# Minibinder variants against a helix-turn-helix domain-containing protein

Target, a helix-turn-helix domain-containing protein from the Terrabacteria group: MNMNNFEKLYTIEDIAKMTRLTSRTIRNYLKDGILEGKKIGGQWRFTMKDIENFFDNSKSKEEVRATQNNEVLDFLKGKNVDSQKEVQICTIIDLHCKNILEGKELSKKLITIINEDEEAVKNGAKFSYEYIKESSKARFALFGDPEFIIKTLKTLEK

Starting binder: MSEEERERIRRIERRIDREAMEELKRMVRRYRELRAEFERAVFAGDEEEAARVYRMIEKARERAMKQIRYILLLGIED

The 78-residue binder has two helices and a short tail. Helix 1 runs from target L101 and K104, past target F55, E52 and M48, to target F6 and E7. Helix 2 meets target K8, M18 and F55, then ends against target K104, S107, K108 and I111.

All structures and binding effects here are computed predictions, not experimental measurements. Each mutant is compared with the reference, the best design up to that point, initially the starting binder.

## The target's N-terminus

R35→W ranks far higher than the starting binder. On helix 1, the arginine forms a salt bridge with target E7. Tryptophan instead lies against target N4, F6, E7 and K8, with a backbone hydrogen bond to N4, and binder E39 also gains a hydrogen bond to target N4. A broad ring probably covers this stretch better than a flexible charged chain. This mutant becomes the reference.

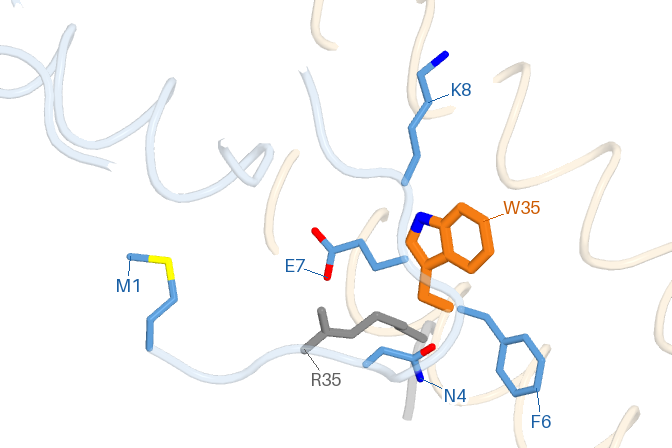
R35→W beside target N4, F6, E7 and K8, with the old side chain gray, the new one orange and target residues blue. Throughout, dashed lines are the polar contacts of just the one model drawn; the discussion ignores those that don't recur across predictions.

## The end of helix 2 and the tail

I76→P leaves predicted binding essentially unchanged. The tail isoleucine rests on target K61 and R65, while proline finds no lasting partner, suggesting that this packing contributes little. The reference keeps I76.

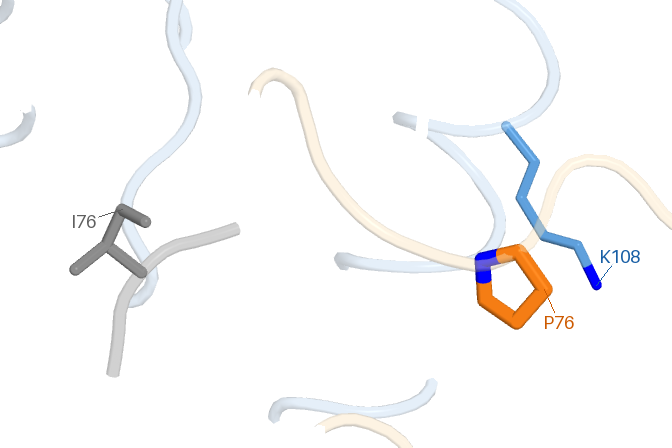
I76→P with target K108, the old binder overlaid on the new pose.

K66→Q with I76→Q ranks far lower and is set aside. Position 66 on helix 2 moves from target N115 to V121, and Q76 hydrogen-bonds to the backbone of target Y129 and Y131. The binder shifts, and its M21 loses target F55 and D56. The new contacts apparently fail to offset the lost central packing, though neither substitution can be blamed alone.

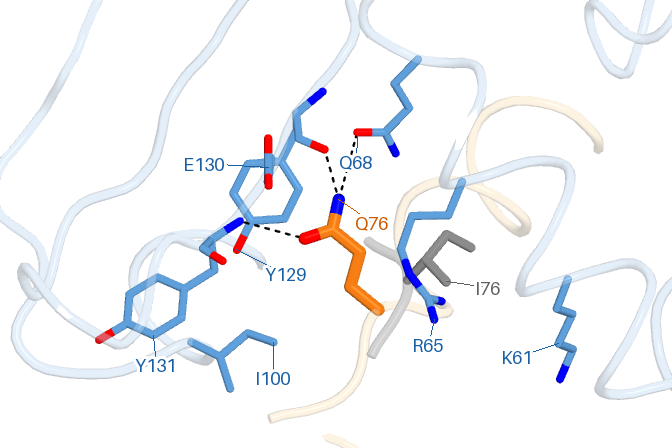
I76→Q among target K61, R65, Y129, E130 and Y131.

L74→M is expected to help, and it joins the reference. Both residues touch target K104 and make a backbone hydrogen bond to it, but methionine also reaches target K108 and I111. Its longer, flexible side chain may fit more easily along this target helix.

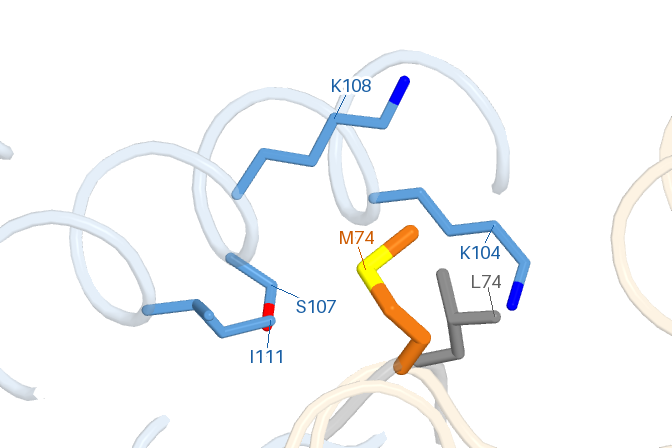
L74→M against target K104, S107, K108 and I111.

E77→D ranks level with the reference, so E77 stays. Glutamate only grazes target K61 and R65, whereas aspartate makes a backbone hydrogen bond to the former and a salt bridge with the latter. These added contacts bring no evident benefit, perhaps because the tail is mobile.

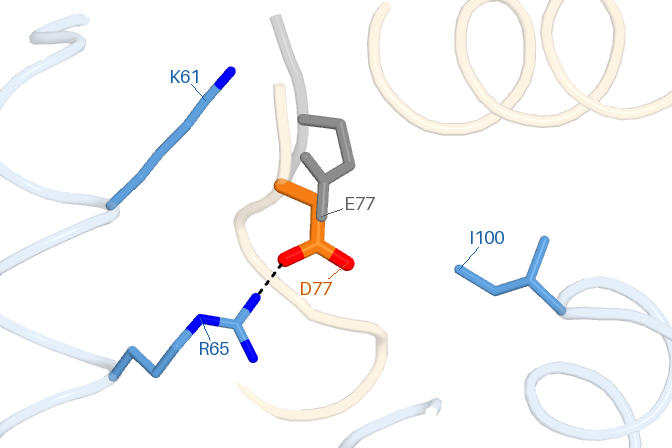
E77→D near target K61, R65 and I100.

With V42→I and M74→D together, predicted binding is greatly reduced. In the reference, V42 touches target F6 and M74 lies along target K104, K108 and I111. The mutant cannot be placed reliably, so its contacts are unknown. Burying a carboxylate near target I111 is a plausible cost, but the larger residue at 42 could also matter. Neither is kept.

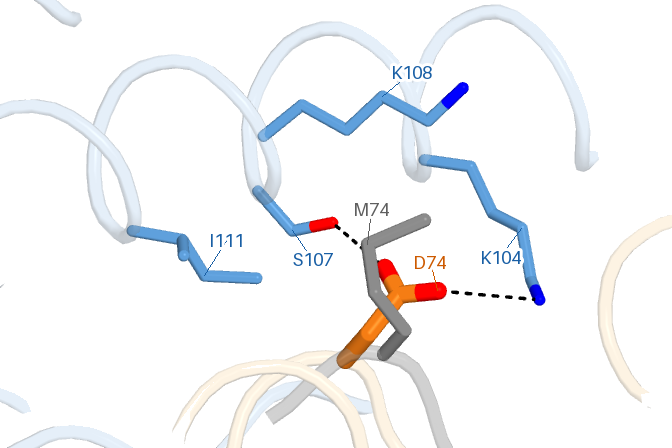
M74→D with target K104, S107, K108 and I111.

## Helix 2 against target K8 and I111

The mutant combining R61→E and L73→A ranks higher, and both substitutions carry forward. R61 rests on target Y10; glutamate keeps that contact and adds a hydrogen bond to it, plus a salt bridge with target K8. A73 retains leucine's backbone hydrogen bond to target S107 and its contacts with target I111 and F127. Better charge matching at 61 is an attractive explanation, but the effects are not separated.

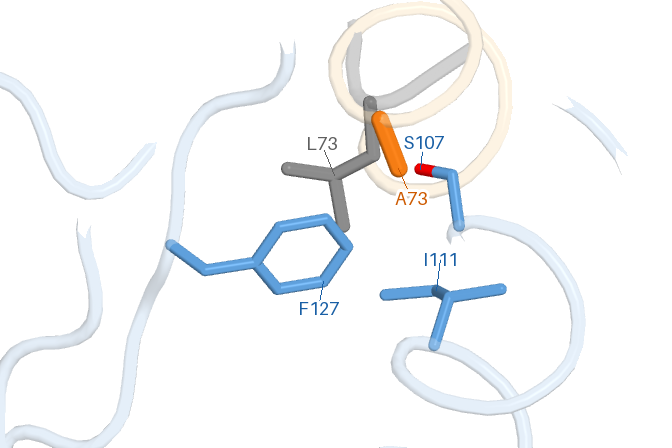
L73→A facing target S107, I111 and F127.

## The helical faces and their edges

R32→N with F38→V makes no appreciable difference to the ranking, and the reference stands. Asparagine gives up the arginine's salt bridge with target E7 and contact with target K49, while valine scarcely reaches target F6, where phenylalanine sits. These helix 1 contacts seem dispensable, possibly because W35 covers the same region.

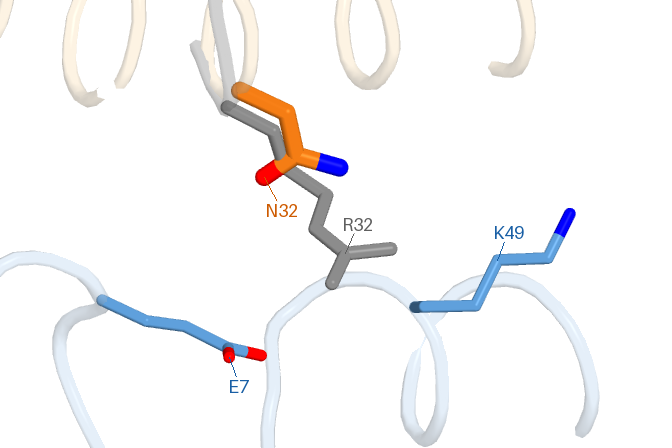
R32→N near target E7 and K49.

E77→D, now on the updated reference, again leaves predicted binding unchanged and is not adopted. Either acid pairs with target R65 here, so side-chain length appears unimportant.

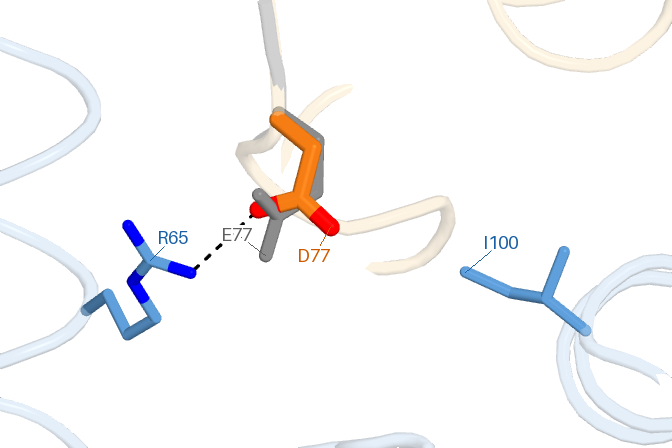
E77→D beside target R65 and I100.

V28→R plus E62→R ranks about the same. R28 keeps valine's contacts with target M48 and E52 and forms a salt bridge with E52, but approaches the positive target K49, while binder R32 loses its partners. R62 removes an acid from beside target E118 without gaining a stable contact. Gains and losses may cancel, and the reference is retained.

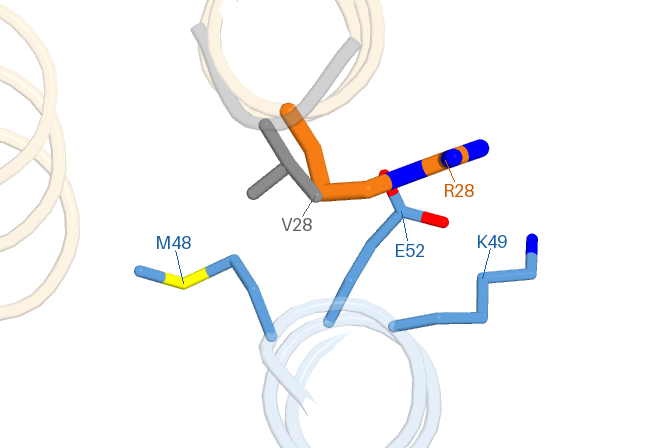
V28→R among target M48, K49 and E52.

M65→E is expected neither to help nor to hurt, and M65 remains. Both residues lean on target M18 from helix 2, suggesting that glutamate's methylene groups supply enough packing.

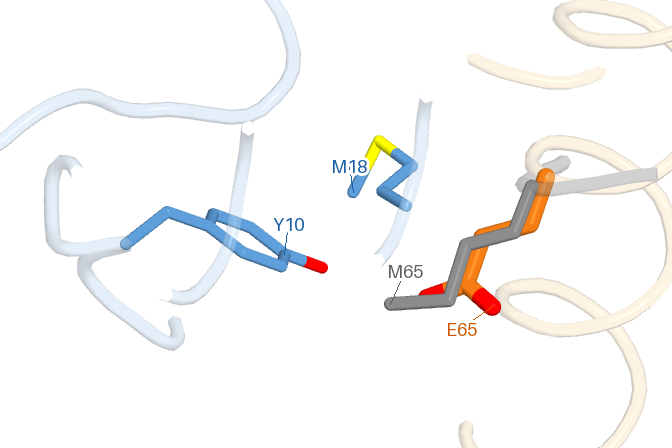
M65→E next to target Y10 and M18.

## Around target L101 and K104

D17→P with I76→V is expected to hurt and is dropped. Proline removes the salt bridge from D17 to target K104, and binder E13 also loses that lysine. V76 still touches target K61 and adds a backbone hydrogen bond to target R65. Proline, lacking an amide hydrogen, may disrupt helix 1, making it the likelier cause, although it is not tested alone.

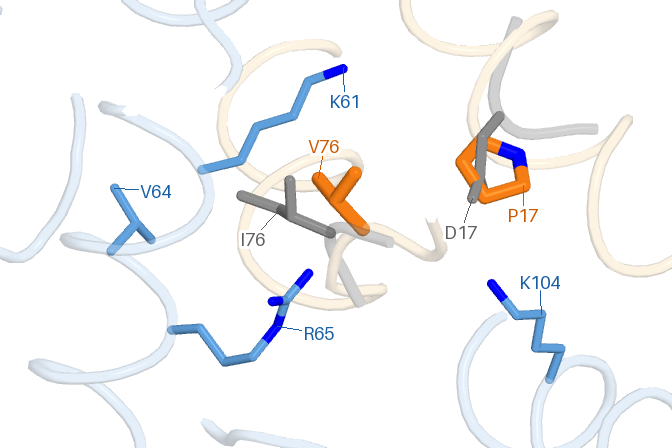
D17→P and I76→V with target K61, V64, R65 and K104.

Predicted binding is improved by E13→S with M74→L, which becomes the reference. E13 lies against target I100 and K104, whereas the smaller serine hydrogen-bonds to K104 through backbone and side chain. The restored L74 touches target K104 and K108 but lacks methionine's backbone hydrogen bond to K104. Binder K66 also gains a backbone hydrogen bond to target N115. Since methionine outranks leucine in the earlier comparison, serine may drive the gain, but the background differs.

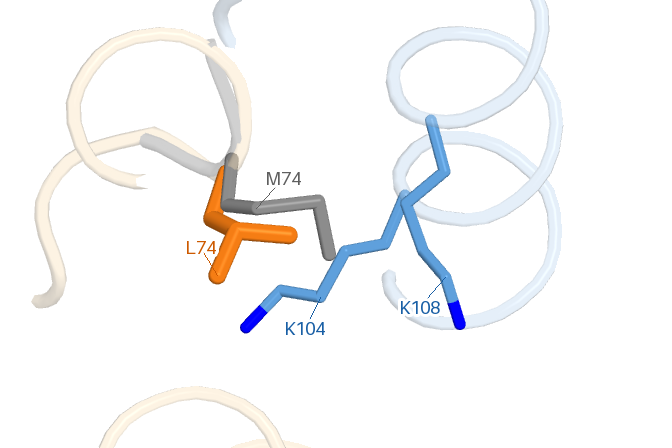
M74→L against target K104 and K108.

I12→E ranks alongside the reference and is not kept. Glutamate touches target L101 as isoleucine does, so this spot early in helix 1 does not seem to require a hydrophobic residue.

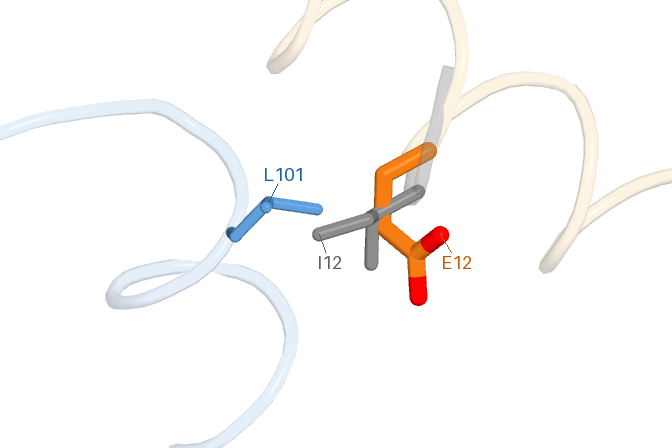
I12→E beside target L101.

For D17→Q with I76→P, predicted binding is about unchanged, and the reference holds. Q17 loses the salt bridge and only brushes target K104. P76 keeps touching target R65 but leaves target K61. Backbone hydrogen bonds to target K104 appear at binder 74 and 76, while that from S13 disappears. The charge at 17 thus looks replaceable, at least with this rearrangement.

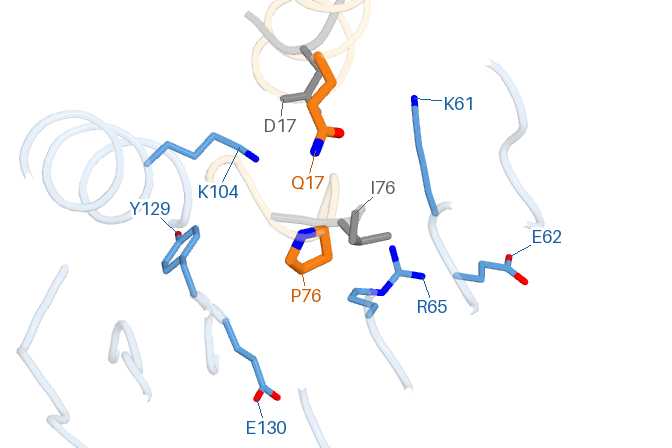
D17→Q and I76→P near target K61, R65 and K104.

## The tail and the central patch

D78→Q has a neutral effect on the ranking. The terminal aspartate pairs with target R65, while glutamine has no consistent partner, suggesting another tail salt bridge of little value. D78 stays.

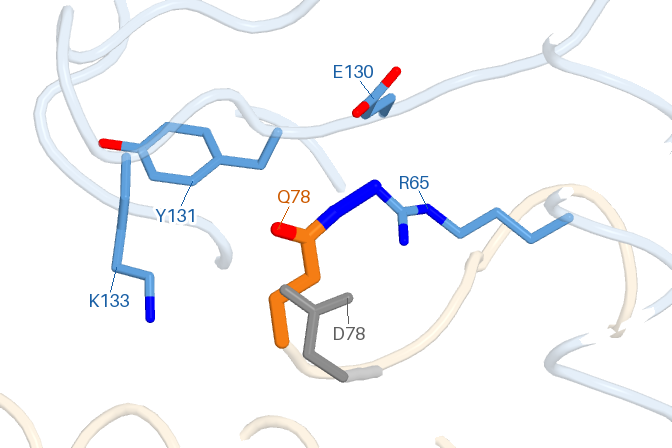
D78→Q with target R65, E130, Y131 and K133.

Y31→F with I76→G also ranks level and is not carried forward. Phenylalanine preserves the helix 1 contact with target M48 but lacks the hydroxyl that bonds to target Y10. Glycine surrenders most of isoleucine's contact with target K61 and R65. Neither the hydroxyl nor the tail side chain appears essential.

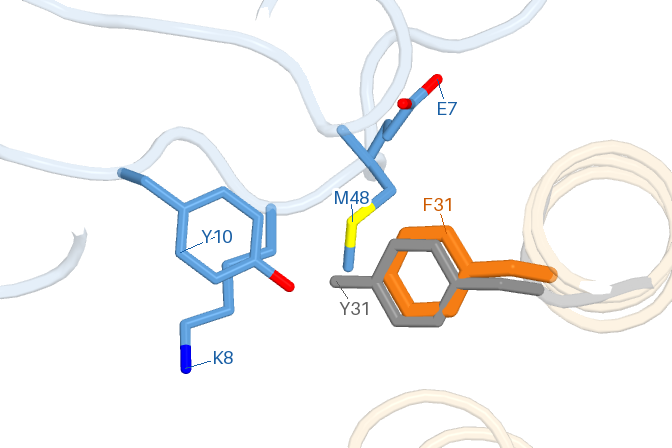
Y31→F among target E7, K8, Y10 and M48.

K66→Q with I68→S is expected to hurt severely, so the reference stays. Q66 trades lysine's hydrogen bonds to target N115 for contacts with target I114 and K126. I68 spans target M18 and F55, while serine reaches only F55. The binder shifts, separating its K25 from target E52. Lost hydrophobic bulk could be responsible, but both mutants containing Q66 shift and fall sharply, so either substitution may matter.

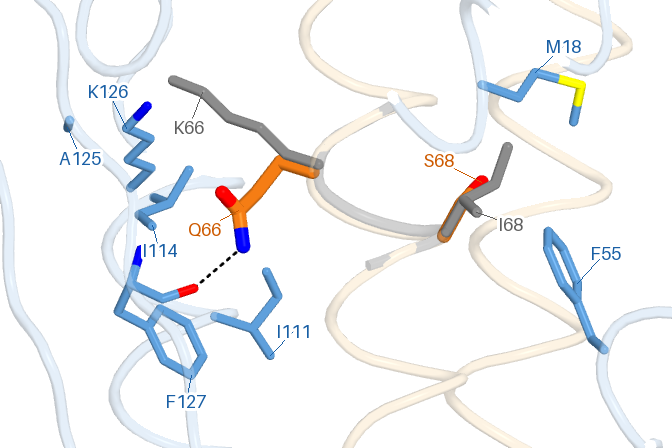
K66→Q and I68→S with target M18, F55, I114 and K126, the old binder overlaid on the new pose.

I76→V with E77→Y leaves predicted binding much the same, and neither is adopted. Valine still touches target K61 and R65, without the backbone hydrogen bond to R65. Tyrosine settles on target I100, whereas glutamate only skims target R65. Tail contacts again seem to count for little.

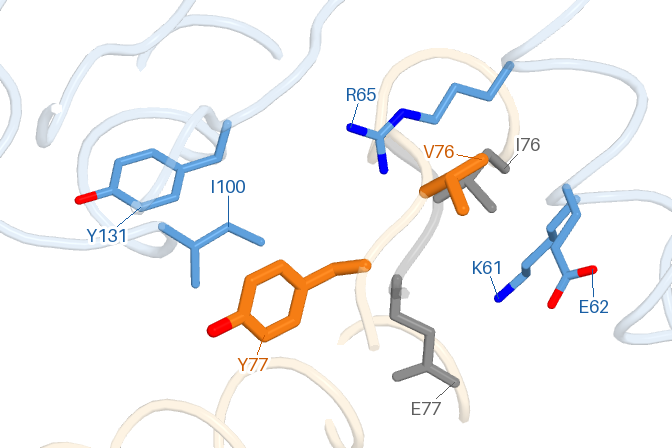
I76→V and E77→Y near target K61, R65 and I100.

## The whole interface

The best design carries E13→S, R35→W, R61→E and L73→A, and ranks far higher than the start, with a confidently predicted interface.

Its sequence is: MSEEERERIRRISRRIDREAMEELKRMVRRYRELWAEFERAVFAGDEEEAARVYRMIEKAEERAMKQIRYILALGIED

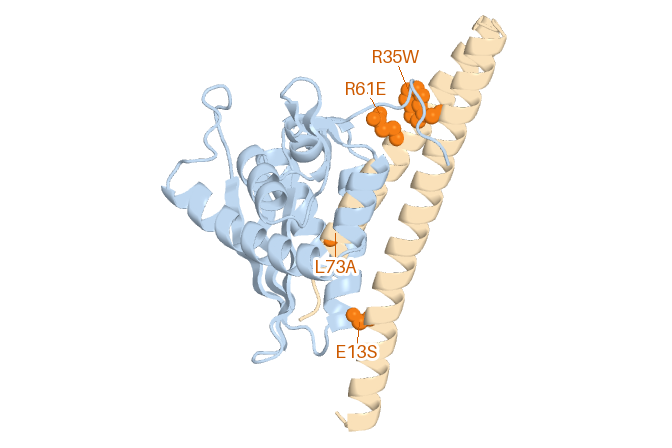
The final complex, with the target pale blue, the binder pale orange and side chains that differ from the start as orange spheres.

The predictions most clearly favor a large aromatic residue, tryptophan, at binder position 35, covering target F6, E7 and K8. They also favor an acid at 61 facing target K8 and Y10, alanine at 73, and a small hydrogen-bonding residue at 13 beside target K104, though each is supported only as part of a pair. Position 74 suits a hydrophobic chain, methionine or leucine.

In the center, the modelled interface rests on binder M21 and I68 around target F55, with K66 holding target N115. Keeping K66 and I68 is the cautious choice. Mutants containing Q66, S68, Q76, D74, I42 or P17 rank lower, all as double substitutions. Chemistry argues most for avoiding proline within helix 1, a small polar residue at 68 and an acid at 74. Positions 12 and 65 accept glutamate, and the tail at 76–78 tolerates most changes tried, but extra contacts there bring no predicted gain.